Antibody replacements against a Streptomycetaceae acyl carrier protein

The target is an acyl carrier protein from Streptomycetaceae: MVDTTDILNTVVAIVEEVLGVAPAEVSAETSFTDDLDVDSLAMVEITVAVEDRFELTIPDDRTAGLRTVGDVVDYLADHRRP

The starting antibody Fv, numbered sequentially along each chain: VH: QVQLQQSGAELVKPGASVKLSCKASGYTFTNYRINWVRQRPEQGLEWIGWINPSTGKTQYNEKFKGKATLTTDTSSSTAYMQLSRLTSEDSAVYFCARGWYSGLIDYWGQGTLVTVSA VL: DIVMTQSPATLSVTPGDRVSLSCRASQSVGFRVHWYQQKSHESPRLLIKYADTLESGIPSRFSGSGSGSDFTLSINSVEPEDVGVYYCQNTLGLPPTFGAGTKLELK

Computed backbone of the complex, before any changes:
Amino acid sequence: MVDTTDILNTVVAIVEEVLGVAPAEVSAETSFTDDLDVDSLAMVEITVAVEDRFELTIPDDRTAGLRTVGDVVDYLADHRRP
Amino acid sequence: QVQLQQSGAELVKPGASVKLSCKASGYTFTNYRINWVRQRPEQGLEWIGWINPSTGKTQYNEKFKGKATLTTDTSSSTAYMQLSRLTSEDSAVYFCARGWYSGLIDYWGQGTLVTVSA
Amino acid sequence: DIVMTQSPATLSVTPGDRVSLSCRASQSVGFRVHWYQQKSHESPRLLIKYADTLESGIPSRFSGSGSGSDFTLSINSVEPEDVGVYYCQNTLGLPPTFGAGTKLELK
């Protein structure tokens, strides 16, 4: 069973890679729009990369409620199949 | 199994401080936040704040800034909340609760009754 | 703060009844609503997470629905042990906030 720390590290790495931001500027509390000023294209890129890495699909009606990196991590931890 | 064991009831005078404890077991303490929630009679549930044991980072409800201080001791898997300058309005049951990053709470401690009486 | 308004305040039921408890948010909270049950002299217990997802170990007679600002907790056949207070909570806003609760009691 993978704990949320491993998922967090993976999501942080994806966000840093897609956005080209320096390490340690992204944490579970980081908001995509408020802190990183992510536009709709970058958000799609992040979402697709997450879906590919974790081999799942995040329904469109759920993505609007995932405002922070931690929100994404918790969604993945709850919806991931062993 | 996940357990959050809280310290015993407190009877204190106005103006005093109290430090409540919450000992976690059955999971990796540093992987989850610890939330604190107040329940007063007729007032329902009020979120006080959380602490992330792995980083020491906290977030407080503005209503409780200056009233509550959250800390942890990772070596003993214990979270603490200090309540200062107590008044009769602080009389309540205080819960610690395991939280996810999104704010979801999945396990609650048994609660600690704090009674502030002149 | 986002206000979570629960209705009714008290619901008197007979075992076997189908019941619905309402929770309304003062602004959209998406799917970020969770339901807790608190029995007399106990701590709250998570029932439903993310509006519609049943927590592991919770009886299947409980269900949740809704999104945005209107949410419902349903019990399809109330049992005597379901007596207690039910709280909804939003976790989209800061602070996360709870409704005032709906007390479920037997007639």
């Amino acid at each position: 069973m993978v704990d949320t720390t491993d998922i967090l590290n993976t999501v942080v790495a994806i966000v840093e890679e897609v956005l080209g931001v320096a390490p340690a500027e992204v944490s579970a509390e980081t908001s995509f729009t408020d802190d990183l000023d992510v536009d709709s294209l970058a958000m799609v890129e992040i979402t697709v990369a997450v879906e590919d890495r974790f081999e799942l699909t995040i329904p469109d009606d759920r993505t609007a409620g995932l405002r922070t990196v931690g929100d994404v991590v918790d969604y993945l931890a709850d919806h991931r199949r062993p | 199994q996940v357990q959050l064991q809280q310290s015993g009831a407190e009877l204190v005078k106005p103006g005093a401080s109290v430090k409540l404890s919450c000992k976690a077991s059955g999971y990796t303490f540093t992987n989850y936040r610890i939330n604190w929630v107040r329940q007063r009679p007729e007032q329902g549930l009020e979120w006080i704040g959380w602490i992330n044991p792995s980083t020491g980072k906290t977030q407080y409800n503005e209503k409780f800034k200056g009233k509550a201080t959250l800390t942890t001791d990772t070596s003993s898997s214990t979270a603490y909340m200090q309540l200062s300058r107590l008044t009769s309005e602080d009389s309540a049951v205080y819960f610690c609760a395991r939280g996810w990053y999104s704010g979801l709470i999945d396990y609650w401690g048994q609660g600690t009754l704090v009674t502030v009486s002149a | 703060d986002i206000v979570m308004t629960q209705s009714p305040a008290t619901l008197s039921v007979t075992p076997g009844d189908r019941v619905s408890l309402s929770c309304r948010a003062s602004q959209s909270v998406g799917f970020r609503v969770h339901w807790y049950q608190q029995k007399s002299h106990e701590s709250p217990r998570l029932l439903i997470k993310y509006a519609d997802t049943l927590e592991s170990g919770i009886p299947s007679r409980f269900s949740g629905s809704g999104s945005g600002s209107d949410f419902t907790l349903s019990i399809n056949s109330v049992e005597p042990e379901d007596v207690g207070v039910y709280y909804c909570q939003n976790t989209l806003g800061l602070p996360p906030t709870f409704g005032a609760g709906t007390k479920l009691e037997l007639k």

All structures here are predicted, and every effect on binding is computed from them rather than measured.

1. Heavy-chain R33K + light-chain Y50M ranks about level with the starting design, which remains the parent. In CDR-H1, lysine keeps arginine's salt bridge to the target's Glu29 and adds packing, so either positive side chain seems to serve. In CDR-L2, methionine, like tyrosine, only grazes the target.

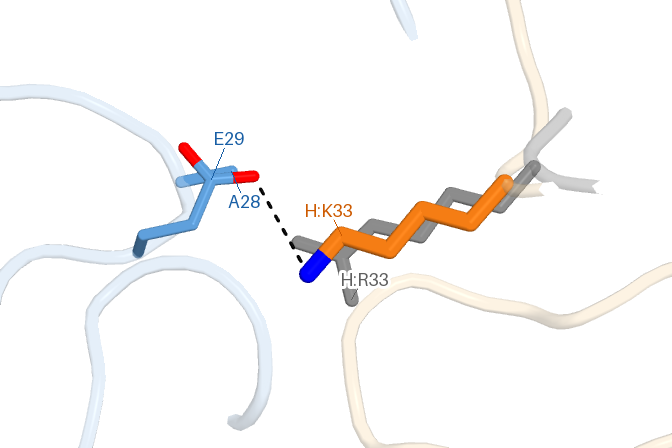
Heavy-chain R33K beside target Ala28 and Glu29, with the old side chain gray, the new one orange and target residues blue. Dashes in these pictures mark polar contacts in a single prediction; the discussion ignores those that don't recur across predictions.

2. Light-chain F31W is predicted to stabilize the complex. This CDR-L1 position still packs against the target's Arg62, Gly65 and Leu66, and now also hydrogen-bonds to the Arg62 backbone. Tryptophan offers a ring NH that phenylalanine lacks, which probably explains the gain. This mutant becomes the parent.

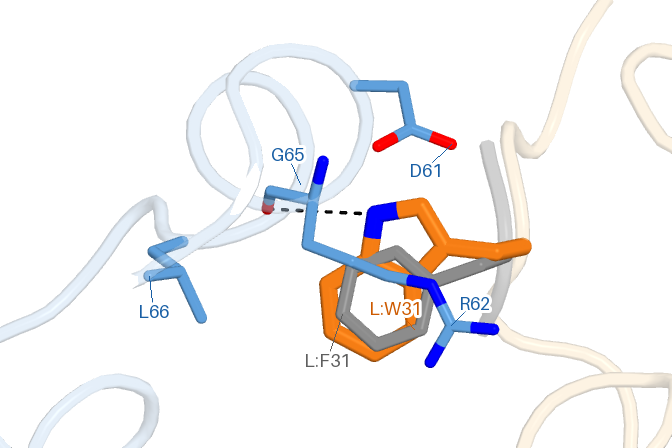
Light-chain F31W with target Asp61, Arg62, Gly65 and Leu66.

3. Heavy-chain R33Y ranks far worse and is dropped. No reliable pose emerges, so we cannot inspect the new contacts. Neutral tyrosine cannot reproduce arginine's salt bridge with the target's Glu29, and this parent may depend on it.

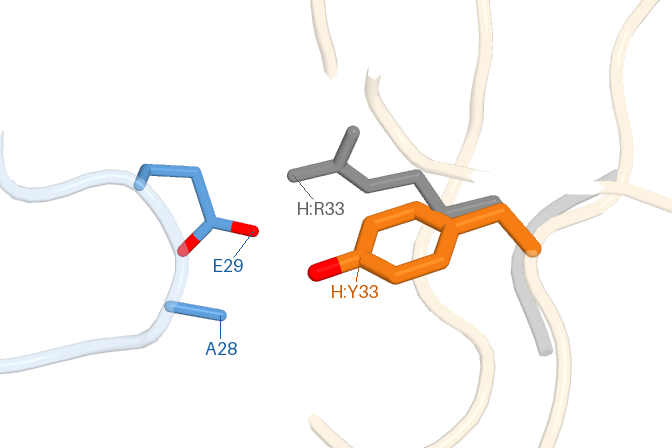
Heavy-chain R33Y, laid onto the parent's pose, near target Ala28 and Glu29.

4. Heavy-chain W50N + W100A is expected to hurt badly, and the model cannot place it with confidence. In the parent, which we keep, Trp50 of CDR-H2 rests on the target's Glu29, and Trp100 of CDR-H3 covers target Asp74 and Ala77. Smaller side chains presumably give up that packing, though we cannot say which loss matters more.

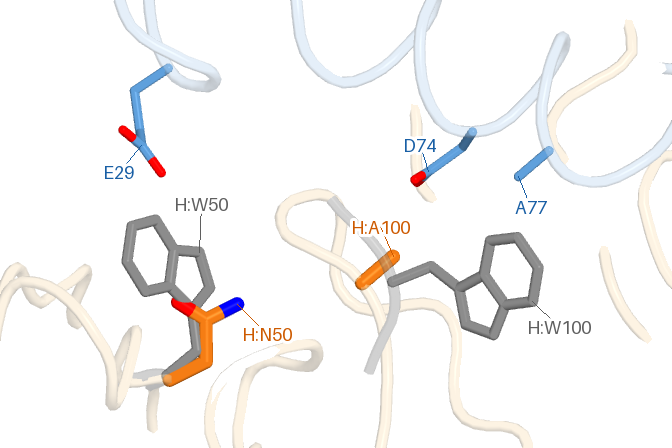
Heavy-chain W50N + W100A, laid onto the parent's pose, with target Glu29, Asp74 and Ala77.

5. Light-chain V33L leaves the ranking essentially unchanged and is not kept. Neither side chain at this CDR-L1 position makes lasting contact with the target, although neighboring light-chain Arg32 picks up packing on target Gly65.

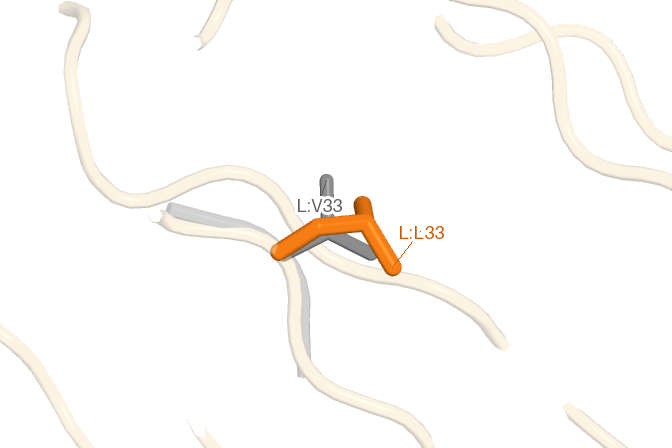
Light-chain V33L, with no target residue close enough to draw.

6. With heavy-chain Y32L + light-chain G30A, the modelled interaction gets stronger, and both are carried forward. Neither old residue touches the target consistently. Now the leucine in CDR-H1 packs on target Val2, while the alanine in CDR-L1 brushes target Ala64 and Gly65. Heavy-chain Asn31 also hydrogen-bonds to the Val2 backbone, and heavy-chain Trp100 reaches target Val2 and Thr4. Engaging the target's N-terminus plausibly explains the gain, but the replacements are not tested separately.

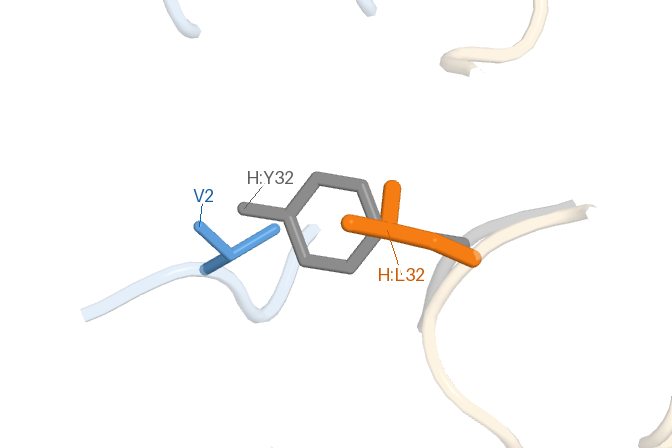
Heavy-chain Y32L next to target Val2.

7. Heavy-chain P53T + light-chain G93S is predicted to make little difference, so the parent stays. Position 53 in CDR-H2 remains out of contact. The serine in CDR-L3 adds a hydrogen bond to target Arg67, and heavy-chain Asn31 adds one to target Thr4, but heavy-chain Lys57 loses its salt bridge to target Glu29. These changes may cancel.

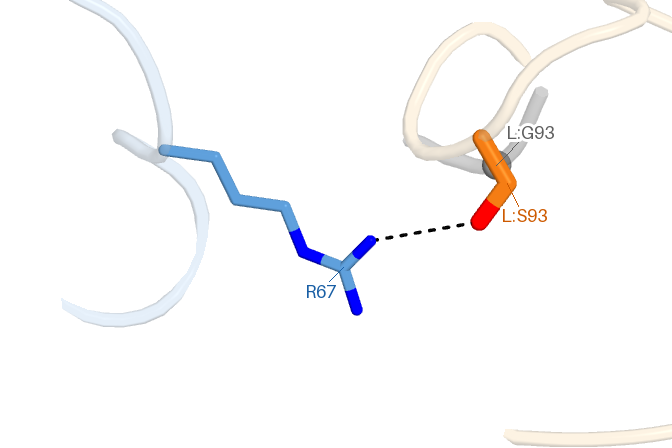
Light-chain G93S beside target Arg67.

8. Heavy-chain S102T + light-chain L92T ranks alongside the parent and does not replace it. In CDR-H3, threonine keeps the backbone hydrogen bond to target Asp74 and loses serine's side-chain bond, while extending its packing to target Asp71. In CDR-L3, threonine keeps the backbone bond to target Arg67 but gives up leucine's packing on that residue and Gly65. Both backbone bonds survive, perhaps explaining the tolerance.

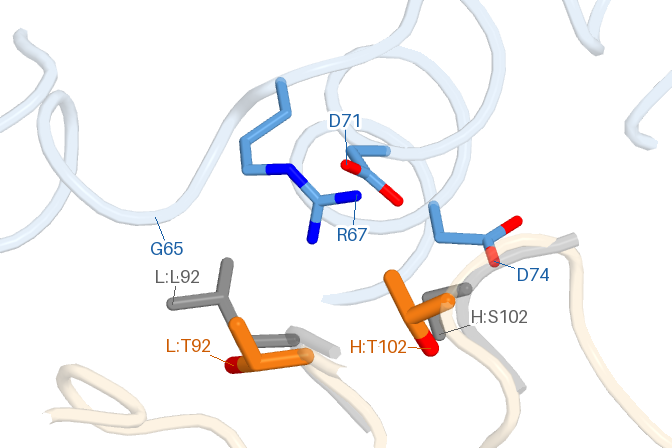
Heavy-chain S102T + light-chain L92T with target Gly65, Arg67, Asp71 and Asp74.

9. Heavy-chain S102R + light-chain L92F is predicted to destabilize the complex severely, leaving no trustworthy pose, and we discard it. Arginine might look well matched to the target's Asp71 and Asp74. Yet the serine it replaces sits close against Asp74, so there may be too little room. The phenylalanine adds bulk near target Arg67 and could contribute too.

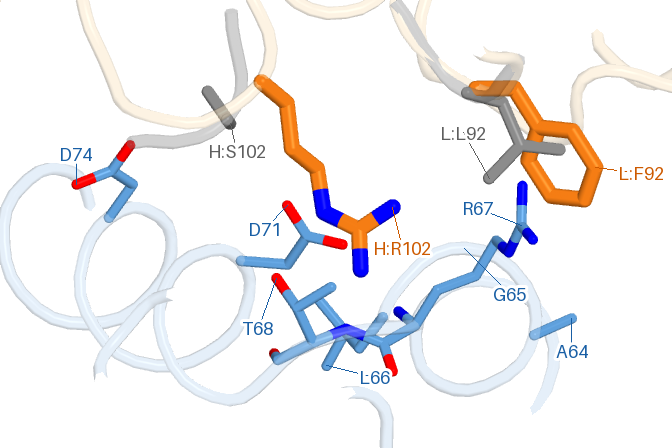
Heavy-chain S102R + light-chain L92F, laid onto the parent's pose, with target Gly65, Arg67, Asp71 and Asp74.

10. For heavy-chain Y101F + light-chain Y50L, the modelled interaction gets weaker, and the parent stands. In CDR-H3, phenylalanine preserves tyrosine's packing on target Ala28, Gly70, Val73 and Asp74, along with the backbone bond to Asp74. Leucine trades packing on target Asp78 for a backbone bond to target Arg62. Elsewhere, packing is both gained and lost, so the contacts give no clear explanation.

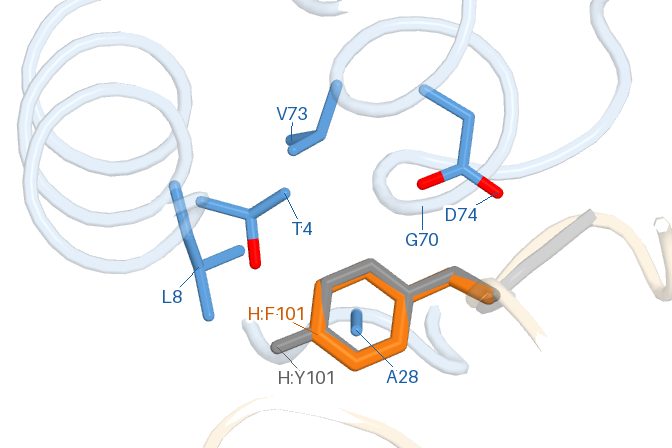
Heavy-chain Y101F among target Thr4, Leu8, Ala28, Gly70, Val73 and Asp74.

11. Heavy-chain N31D is expected to be roughly neutral and is not adopted. Asparagine's hydrogen bond to the target's Val2 backbone gives way to bonds with target Thr4 and Thr5. This CDR-H1 site apparently accepts either small polar side chain.

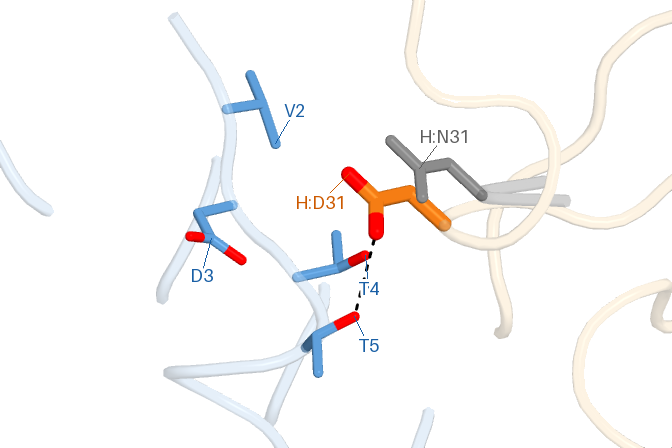
Heavy-chain N31D with target Val2, Asp3, Thr4 and Thr5.

12. Heavy-chain R33Y + S54A + light-chain P96L ranks better and becomes the parent. Tyrosine exchanges the salt bridge to target Glu29 for a hydrogen bond and packing. Heavy-chain Asn52 now bonds to Glu29 too, and heavy-chain Asn31 adds bonds to target Thr4 and Thr5. The other replacements, in CDR-H2 and CDR-L3, make no lasting target contact. Recall that R33Y alone ranks far worse in mutant 3. Its companions, or the replacements inherited from mutant 6, may help accommodate the ring.

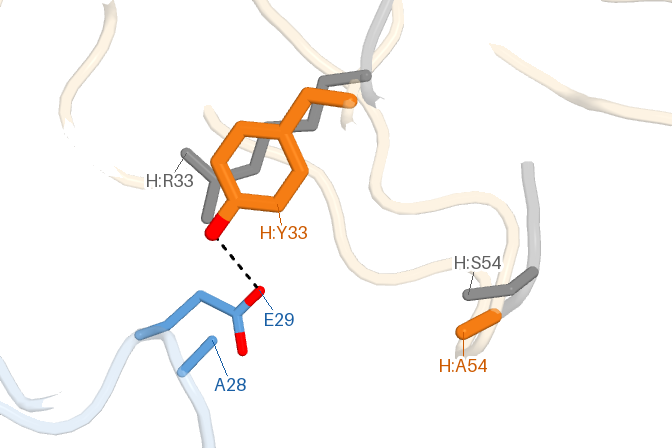
Heavy-chain R33Y + S54A near target Ala28 and Glu29.

13. Heavy-chain L32K + Y33F + K57D is expected to hurt and is set aside. Position 32 only skims target Thr4 before and after. Phenylalanine still packs on target Glu29 but has no hydroxyl to bond with it, and aspartate puts a negative charge near Glu29 where lysine used to pack. Heavy-chain Trp50 loses contact there as well. Lost bonding and charge repulsion are both plausible causes.

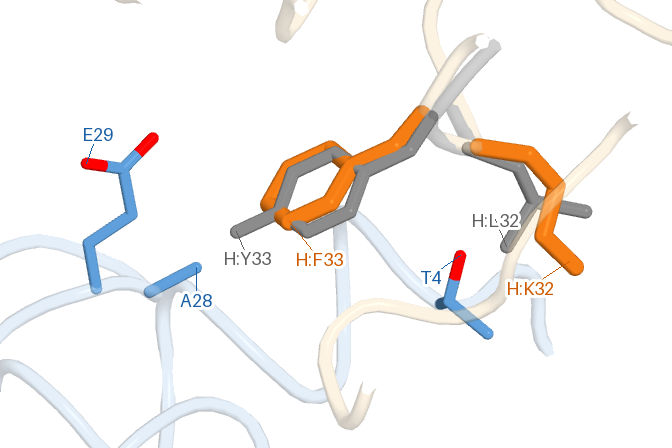
Heavy-chain L32K + Y33F with target Thr4, Ala28 and Glu29.

14. Heavy-chain Y27D + Y33F also ranks below the parent, which we retain. In CDR-H1, aspartate loses a faint contact with target Met1, while phenylalanine leaves target Glu29 to pack on Ala28. Heavy-chain Thr55 gains a bond to Glu29, but heavy-chain Trp50 again loses its packing. The two Y33F mutants suggest that the hydroxyl matters, although neither isolates it.

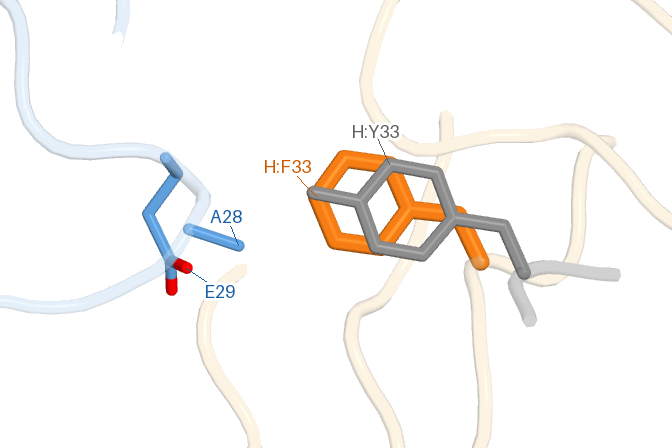
Heavy-chain Y33F near target Ala28 and Glu29.

15. Heavy-chain N31D + A54G + W100G weakens the modelled interaction and is not kept. Aspartate holds the bonds to target Thr4 and Thr5 but loses the one to Val2, and position 54 stays out of contact. Glycine cannot supply tryptophan's packing on target Val2, Thr4, Asp74 and Ala77, and neighboring heavy-chain Tyr101 loses packing too, despite new light-chain contacts. Since N31D alone is neutral in an earlier parent, the missing ring is the likeliest cause.

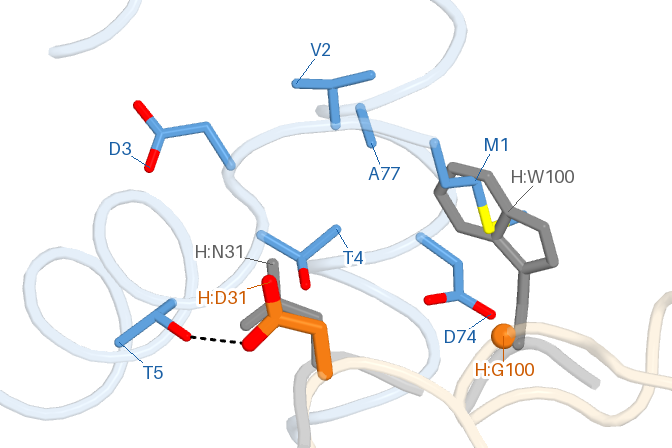
Heavy-chain N31D + W100G with target Val2, Thr4, Thr5, Asp74 and Ala77.

16. Heavy-chain G26A + Y33S + light-chain L92F is predicted to destabilize the complex, so the parent is unchanged. The alanine in CDR-H1 just grazes target Met1. Serine has a hydroxyl but seems too short to reach target Glu29, and heavy-chain Trp50 loses its contact too. Phenylalanine keeps leucine's packing on target Gly65 and Arg67 and adds a backbone bond to Arg67. That points toward Y33S here, and toward S102R in mutant 9.

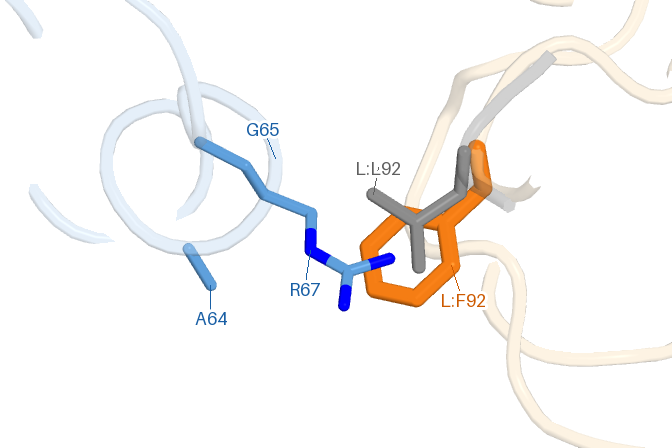
Light-chain L92F with target Ala64, Gly65 and Arg67.

17. Heavy-chain G26S + N31L + light-chain D52K ranks far worse and is rejected. The pose shifts, though position 26 stays clear of the target. Leucine loses asparagine's hydrogen bonds to target Val2, Thr4 and Thr5. In CDR-L2, lysine removes aspartate's salt bridge to target Arg62 and may repel it. Either loss could displace the antibody.

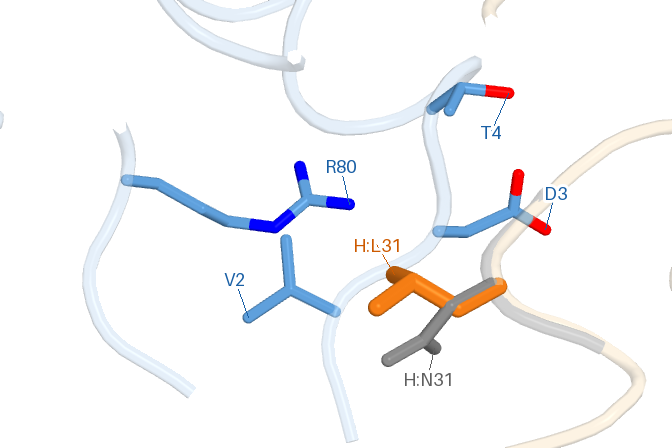
Heavy-chain N31L, with the parent laid onto the new pose, near target Val2, Asp3, Thr4 and Arg80.

The best design is mutant 12, which ranks far better than the start and has a confidently predicted interface. It carries heavy-chain Y32L + R33Y + S54A and light-chain G30A + F31W + P96L.

Its sequence is: VH: QVQLQQSGAELVKPGASVKLSCKASGYTFTNLYINWVRQRPEQGLEWIGWINPATGKTQYNEKFKGKATLTTDTSSSTAYMQLSRLTSEDSAVYFCARGWYSGLIDYWGQGTLVTVSA VL: DIVMTQSPATLSVTPGDRVSLSCRASQSVAWRVHWYQQKSHESPRLLIKYADTLESGIPSRFSGSGSGSDFTLSINSVEPEDVGVYYCQNTLGLPLTFGAGTKLELK

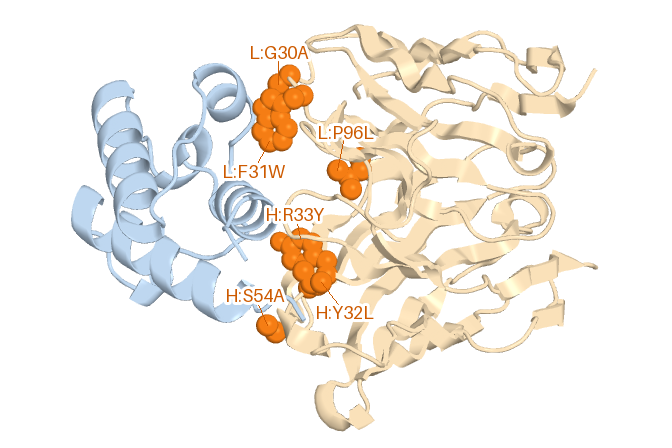
The final complex, with the target pale blue, the antibody pale orange and side chains that differ from the start as orange spheres.

So what does this target want? On the heavy chain, the predictions favor large aromatics at 100 and 101, spanning the target's N-terminus and its helix around Asp74, followed by a small serine or threonine at 102. They favor asparagine or aspartate at heavy-chain 31 for hydrogen bonds to the N-terminal residues. Target Glu29 is best served by heavy-chain Tyr33, supported by Trp50, Asn52 and Lys57. That tyrosine depends on its context, and arginine and lysine rank alike there in the starting design.

On the light chain, the predictions favor tryptophan at 31, the only single replacement to rank better, for its packing and its bond to the target's Arg62 backbone. Light-chain Leu92 packs on target Gly65 and Arg67, though other side chains seem tolerated. Light-chain Arg32, Lys49 and Asp52 pair with target Asp71, Asp78 and Arg62, respectively.

The predictions disfavor shrinking the interface tryptophans, crowding heavy-chain 102, making heavy-chain 31 hydrophobic, putting phenylalanine or serine at heavy-chain 33, and placing like charges near target Glu29 or Arg62. These cautions come from combined replacements, so each remains an inference.